Scientist: The target is methylmalonic aciduria and homocystinuria type D protein, mitochondrial, from Trichoplax: MNNAPKDEAKPVKTVSVYTQTTKSPEEIKQAPVGSVECIVQQVPSYYHQSFMELFPSIRCEVGDLNVLTLCQRSKLDSSVYSEDMALEREQLLKNFISASMEIVSKLISAGYWANFIDPASGRAFLGTYCNNTFYETDERYRHLGFKIEDLGCCKAIIHRFWGTNVFVGSIFTDAPIDSPLLKNIFTEDVSKN

The starting minibinder is: MSKELRELFEEVLERLKEEPDGPEKIAEEALEKAAKFRAFRGMSKEQAREIVEEILEALAKEQ

The two are predicted to dock like this:
Amino acid sequence: MNNAPKDEAKPVKTVSVYTQTTKSPEEIKQAPVGSVECIVQQVPSYYHQSFMELFPSIRCEVGDLNVLTLCQRSKLDSSVYSEDMALEREQLLKNFISASMEIVSKLISAGYWANFIDPASGRAFLGTYCNNTFYETDERYRHLGFKIEDLGCCKAIIHRFWGTNVFVGSIFTDAPIDSPLLKNIFTEDVSKN
Amino acid sequence: MSKELRELFEEVLERLKEEPDGPEKIAEEALEKAAKFRAFRGMSKEQAREIVEEILEALAKEQ
């Protein structure tokens, strides 16, 4: 063990963020553990009402609904319980909430509505309590590019490249899908001096 | 709409630079004005404060 980990001599946490507009499928597939993929999609109109039930205080005031799905590549398999996996997922949860607060704040400052789902409760993080949930293993993720596998005793979400080595969370907004804001939501952070 | 909200927070940031010893009053006024916007509907006062603080921090970095 003659090498310190190369990327934390002094931990400036720089997380590589991958998007389909900035990276090829092969680059995303090869992203190292700890990488984040952000998938920006329009919610199909068929599911618009179903998703808006997660946010009753703003229902009927949102036109097109868009989702930013943040996928964190995890070291450990999310479908197999261990104490280490649980500790990893606690950190990934904190990462998601922190990133989501920053993203939502940017979207709101630009004049749009935005909220996200607390992965621990499956409920909207902001706003009035709502009993409707959208957990990481919710069947509706099948319409967002994921597979949901029923293991009998539990369900697992399957990332198209990373399998079950993933933590998935969702941010919802009415910011236009083709806007520079959504296309550059992460690049604007790194481009500012 | 977005122009109005951004202008609100830019004004708040300028006031904070000029009167750093009075940030709670300025923050409370910002929260009161922000609460009228659709994006803040249903948020608790604490949630709205966290969002406003994130926005102001981000705007300060743009300077």

All structures and binding effects here are predicted rather than measured.

Which binds more tightly, the starting binder or its p.Leu5Glu/p.Ala39Val/p.Gln47Leu variant?

Colleague: The starting binder, by a wide predicted margin. Its Leu5 and Ala39 rest against target Ile108, while its Gln47 touches target Leu126 and hydrogen-bonds to the backbone of Phe125 and Gly127. The variant has no reliable placement. Adding charge near Ile108 and removing the glutamine amide could both cost, but the substitutions cannot be separated.

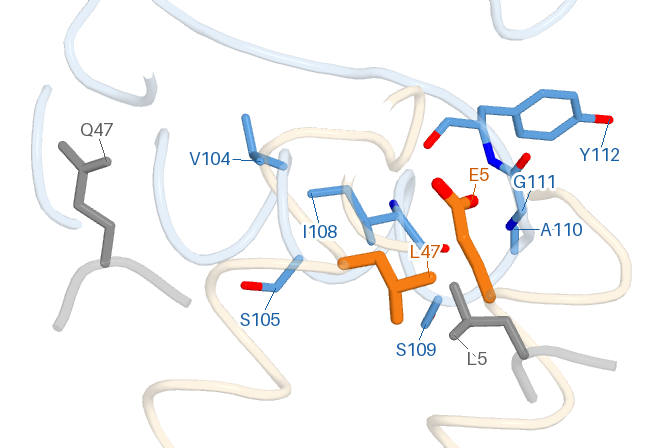
Binder p.Gln47Leu and p.Leu5Glu on the earlier pose, with old side chains gray, new ones orange, and target Val104, Ser105 and Ile108 through Tyr112 blue. Each close-up shows one of several predicted models, with close polar atoms joined by dashes; the description keeps to bonds found in a majority of the models.

Scientist: Is p.Leu5Val/p.Ile55Asn a poorer binder than the incumbent?

Colleague: Yes, it is predicted to be far poorer, with no dependable pose. Binder Leu5 and Ile55 both meet target Ile108, and Ile55 also meets Ser105 and Ser109. Shortening one and making the other polar may weaken the hydrophobic cover over this target helix.

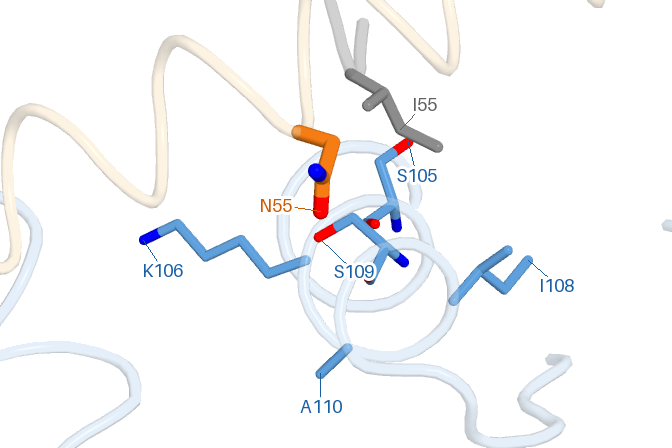
Binder p.Ile55Asn on the earlier pose, beside target Ser105, Ile108 and Ser109.

Scientist: Does p.Phe9His help or hurt?

Colleague: It hurts predicted binding badly and leaves the pose uncertain. Binder Phe9 makes no consistent target contact, so contacts do not explain this. Perhaps the more polar ring disturbs the binder's own packing.

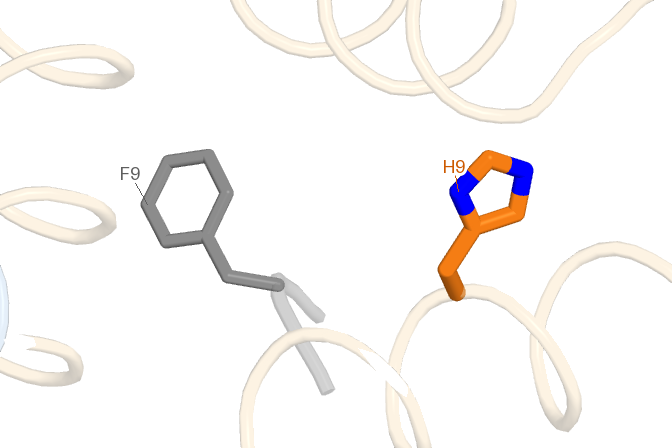
Binder p.Phe9His on the earlier pose, with no target residue near enough to draw.

Scientist: Which binds more tightly, p.Arg38Asn or the incumbent?

Colleague: The incumbent, by far, in the prediction. Arg38, in the binder's loop, lies against target Ile58 and forms a salt bridge with Asp174. Short, neutral asparagine cannot supply that charge pairing, which may be why no clear pose emerges.

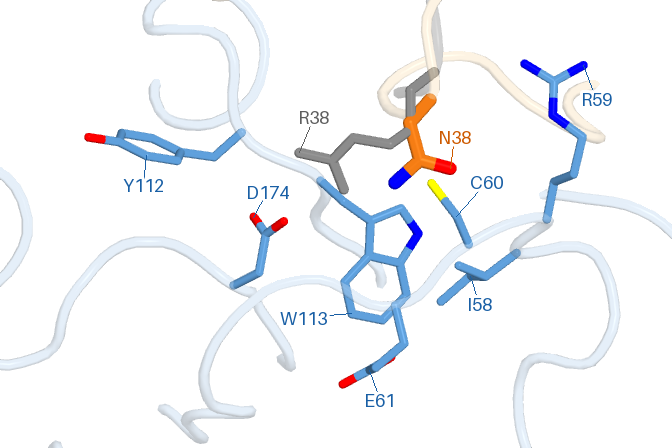
Binder p.Arg38Asn near target Ile58, Glu61 and Asp174.

Scientist: Is p.Glu50Gln a poorer binder than the incumbent?

Colleague: No, it is predicted to bind better, and it becomes the incumbent. Position 50, on the binder's third helix, only grazes target Met101 with either side chain, so contacts leave the gain unexplained. Removing a negative charge might ease repulsion around binder Glu54 and target Glu102.

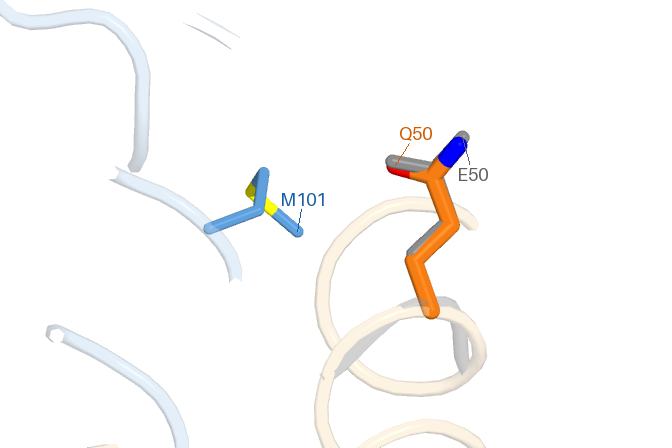
Binder p.Glu50Gln beside target Met101.

Scientist: Does adding p.Met1Pro/p.Ala58Tyr help or hurt?

Colleague: It helps predicted binding, and both substitutions are kept. Neither old residue touches the target consistently. Now Pro1, at the binder's amino terminus, sits against target Gly111 and Tyr112, and Tyr58 reaches from the third helix to target Lys106. Binder Ser2 loses its hydrogen bond to the backbone of target Ala110. The added packing plausibly outweighs that loss, though neither substitution can take sole credit.

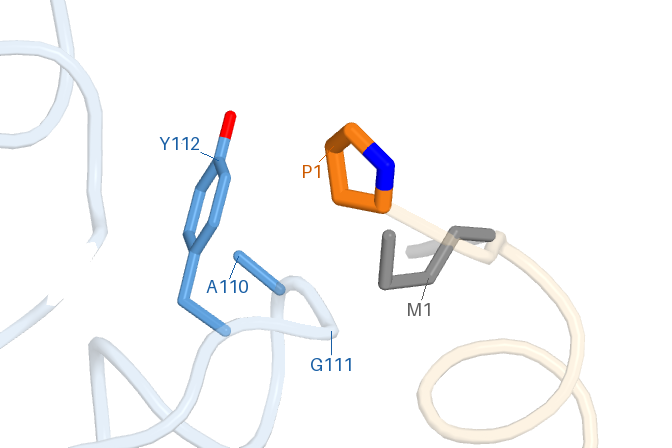
Binder p.Met1Pro beside target Ala110, Gly111 and Tyr112.

Scientist: Compare p.Ile55Phe with the incumbent: which binds more tightly?

Colleague: The incumbent is expected to bind much more tightly. Binder Ile55 fits against target Ser105, Ile108 and Ser109, whereas the phenylalanine design cannot be placed with confidence. Both residues are hydrophobic, so the ring is probably too bulky here.

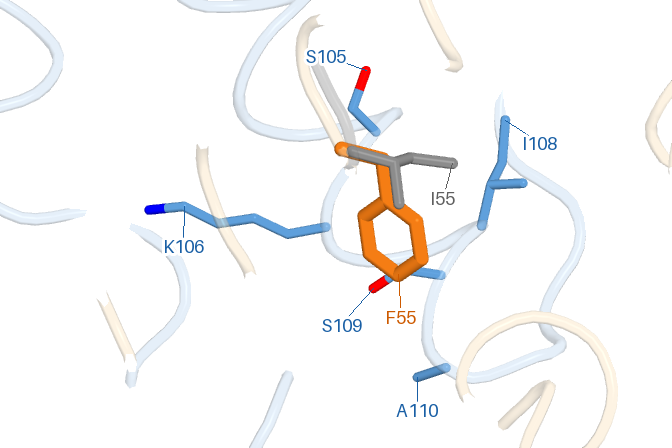
Binder p.Ile55Phe on the earlier pose, beside target Ser105, Ile108 and Ser109.

Scientist: Is p.Phe40Met/p.Ile55Gln a poorer binder?

Colleague: Yes, much poorer as modelled, with no settled pose. Binder Phe40, in the loop, and Ile55 both contact target Ile108. Flexible methionine may replace the ring poorly, and glutamine may be too long for position 55. Either could be responsible.

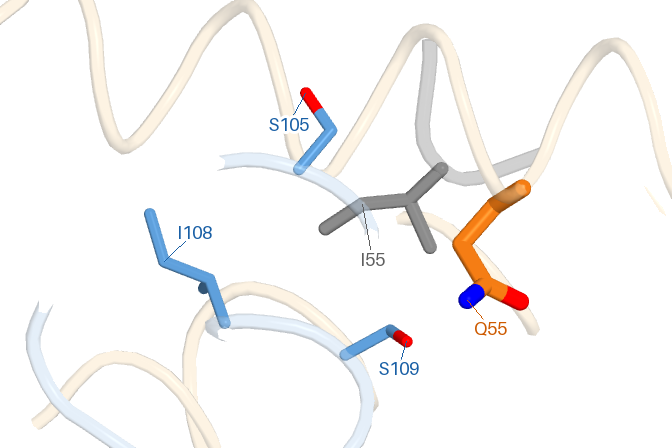
Binder p.Ile55Gln on the earlier pose, beside target Ser105, Ile108 and Ser109.

Scientist: Does p.Arg6Val/p.Glu54Leu/p.Ile55Ser help or hurt?

Colleague: It helps computed binding, and this design becomes the incumbent. On the binder's first helix, Arg6 only brushes target Ser109, whereas Val6 rests on Ala110. Binder Leu54 removes a like charge near target Glu102 and packs against Met101 and Ser105. Binder Ser55 gives up target Ile108, keeps Ser109 and hydrogen-bonds to the backbone of Ser105.

Elsewhere, binder Phe9 now meets target Ile108 and Ser109, and binder Ser2 gains a backbone hydrogen bond with target Gly111. Binder Leu5 and Ile51 lose contact with target Ile108 and Leu126, respectively. Smaller side chains may let the helices settle differently, but no substitution's share is isolated.

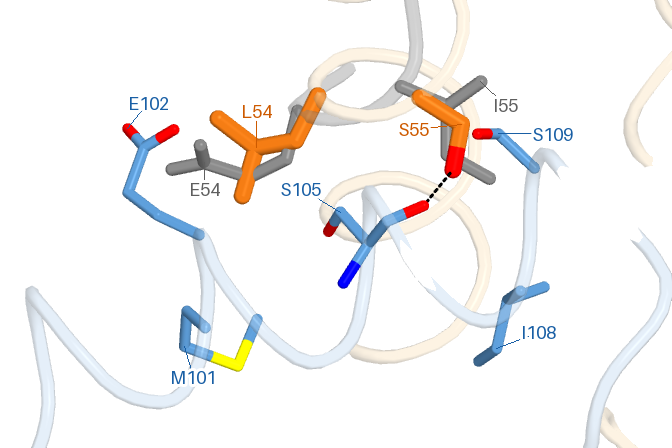
Binder p.Ile55Ser and p.Glu54Leu beside target Met101, Glu102, Ser105, Ile108 and Ser109.

Scientist: On this background, which binds more tightly, p.Phe9His or the incumbent?

Colleague: The incumbent, by a large computed margin, and the variant has no trustworthy pose. Histidine may cover target Ile108 and Ser109 less well than phenylalanine. Since it also hurts when those contacts are absent, an effect on the binder's fold remains plausible.

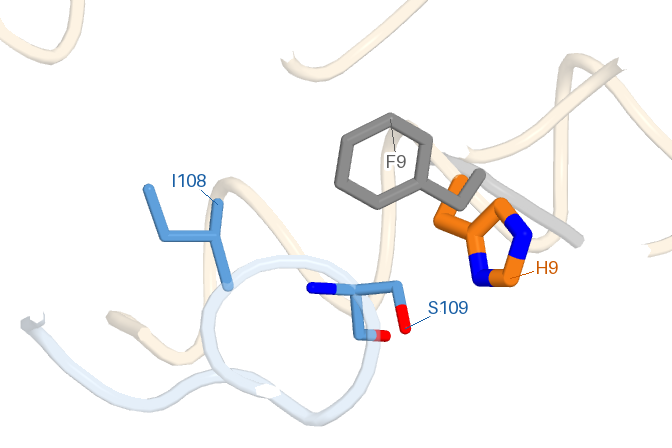
Binder p.Phe9His on the earlier pose, beside target Ile108 and Ser109.

Scientist: Is p.Arg38Gln a poorer binder than the incumbent?

Colleague: Yes, predicted binding is far weaker. The binder adopts a different pose, where Gln38 merely grazes target Glu90 instead of engaging Ile58 and Asp174. Both neutral amides fare badly here, suggesting that arginine's charge, reach or both matter.

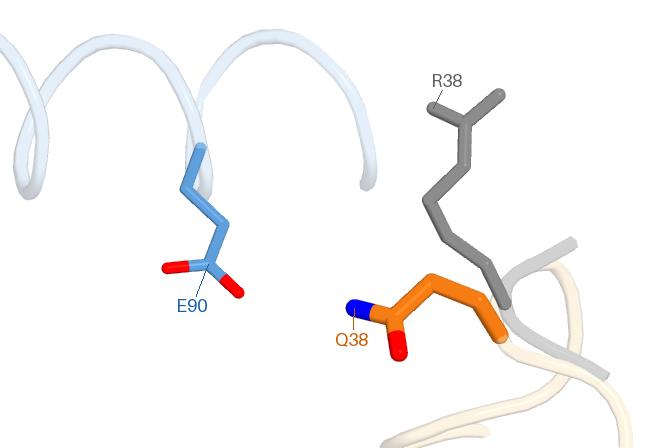
Binder p.Arg38Gln near target Glu90, with the old binder laid onto the new pose.

Scientist: Does p.Gly42Asn help or hurt?

Colleague: It hurts modelled binding severely, leaving no convincing placement. Gly42, in the binder's loop, makes a backbone-to-backbone hydrogen bond with target Thr128. Asparagine has the same backbone groups, so its side chain may crowd the site or alter the loop's shape.

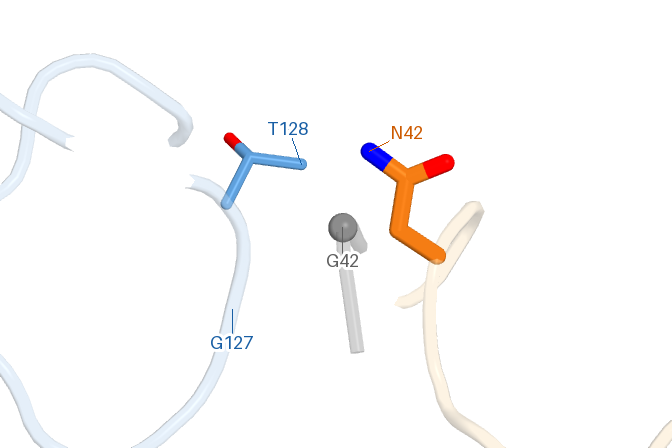
Binder p.Gly42Asn on the earlier pose, beside target Gly127 and Thr128.

Scientist: Which binds more tightly, p.Met43Leu/p.Gln47Tyr/p.Ile51Tyr or the incumbent?

Colleague: The predictions strongly favor the incumbent. Its Met43 and Gln47 touch target Leu126, and its Ile51 meets target Met101 and Ile108. The variant sits differently: its Leu43 has no steady partner, its Tyr47 trades the backbone hydrogen bonds for packing against target Ile97 and Met101, and its Tyr51 meets target Met101 and Phe125. Two large rings may not fit the original arrangement, though the blame cannot be divided.

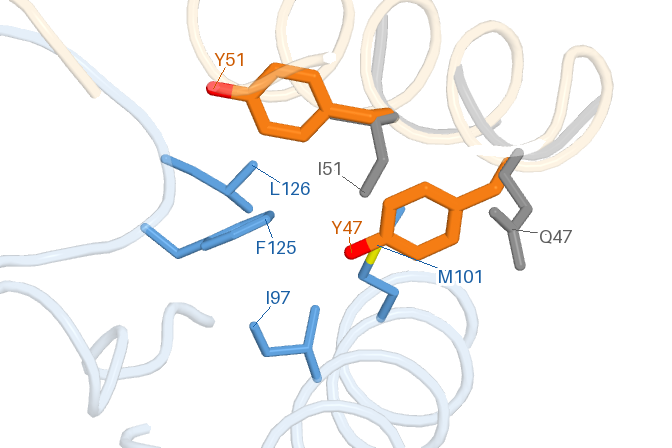
Binder p.Ile51Tyr and p.Gln47Tyr near target Ile97, Met101, Phe125 and Leu126, with the old binder laid onto the new pose.

Scientist: Is p.Ala39Leu/p.Gln47Tyr/p.Tyr58Glu a poorer binder?

Colleague: Yes, it is expected to be far poorer, and its pose is unresolved. Leucine may crowd target Ile108 where alanine fits, and glutamate removes the ring lying against target Lys106. Binder Gln47 again loses its hydrogen-bonding amide. Every design replacing that glutamine fares badly, but always alongside other substitutions.

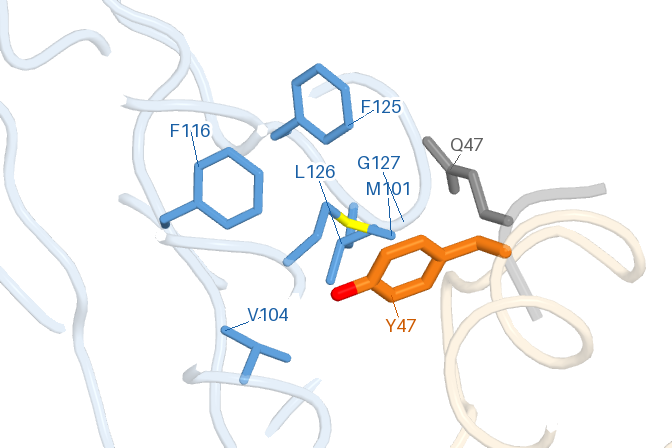
Binder p.Gln47Tyr on the earlier pose, near target Met101, Phe125, Leu126 and Gly127.

Scientist: Does p.Ile51Val help or hurt?

Colleague: Neither; predicted binding is about the same, so the incumbent stays. On the binder's third helix, Val51 keeps contact with target Ile108 and exchanges Met101 for Leu126. The site seems to tolerate a slightly smaller branched hydrophobic residue.

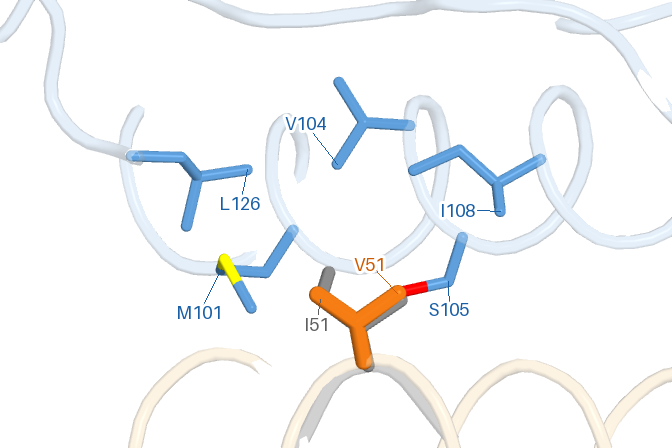
Binder p.Ile51Val near target Met101, Ile108 and Leu126.

Scientist: Which design is best overall?

Colleague: The one carrying p.Met1Pro/p.Arg6Val/p.Glu50Gln/p.Glu54Leu/p.Ile55Ser/p.Ala58Tyr. It has a confidently modelled interface and is predicted to bind far better than the start: PSKELVELFEEVLERLKEEPDGPEKIAEEALEKAAKFRAFRGMSKEQARQIVELSLEYLAKEQ

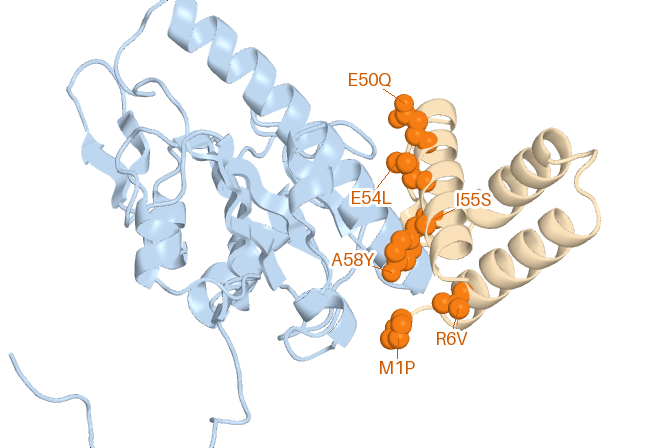
The final complex, with the target pale blue, the binder pale orange and side chains that differ from the start as orange spheres.

Scientist: What does this target want from a binder?

Colleague: The predictions favor hydrophobic cover around target Ile108, supplied by binder Phe9, Ala39, Phe40 and isoleucine or valine at 51. Polar anchors flank that patch: binder Arg38 pairs with target Asp174, binder Gly42 bonds to target Thr128, and binder Gln47 bonds to the backbone of target Phe125 and Gly127, while binder Met43 covers target Leu126.

Near target Met101 and Glu102, they favor uncharged binder residues, Gln50 and Leu54, over glutamates. Leu54 is supported only in combination, as are the binder's small, hydrogen-bonding Ser55 and its peripheral packing from Pro1, Val6 and Tyr58.

In the binder, the predictions argue against histidine at 9, neutral amides at 38, asparagine at 42, a bulky ring at 55 and, less certainly, replacing Gln47.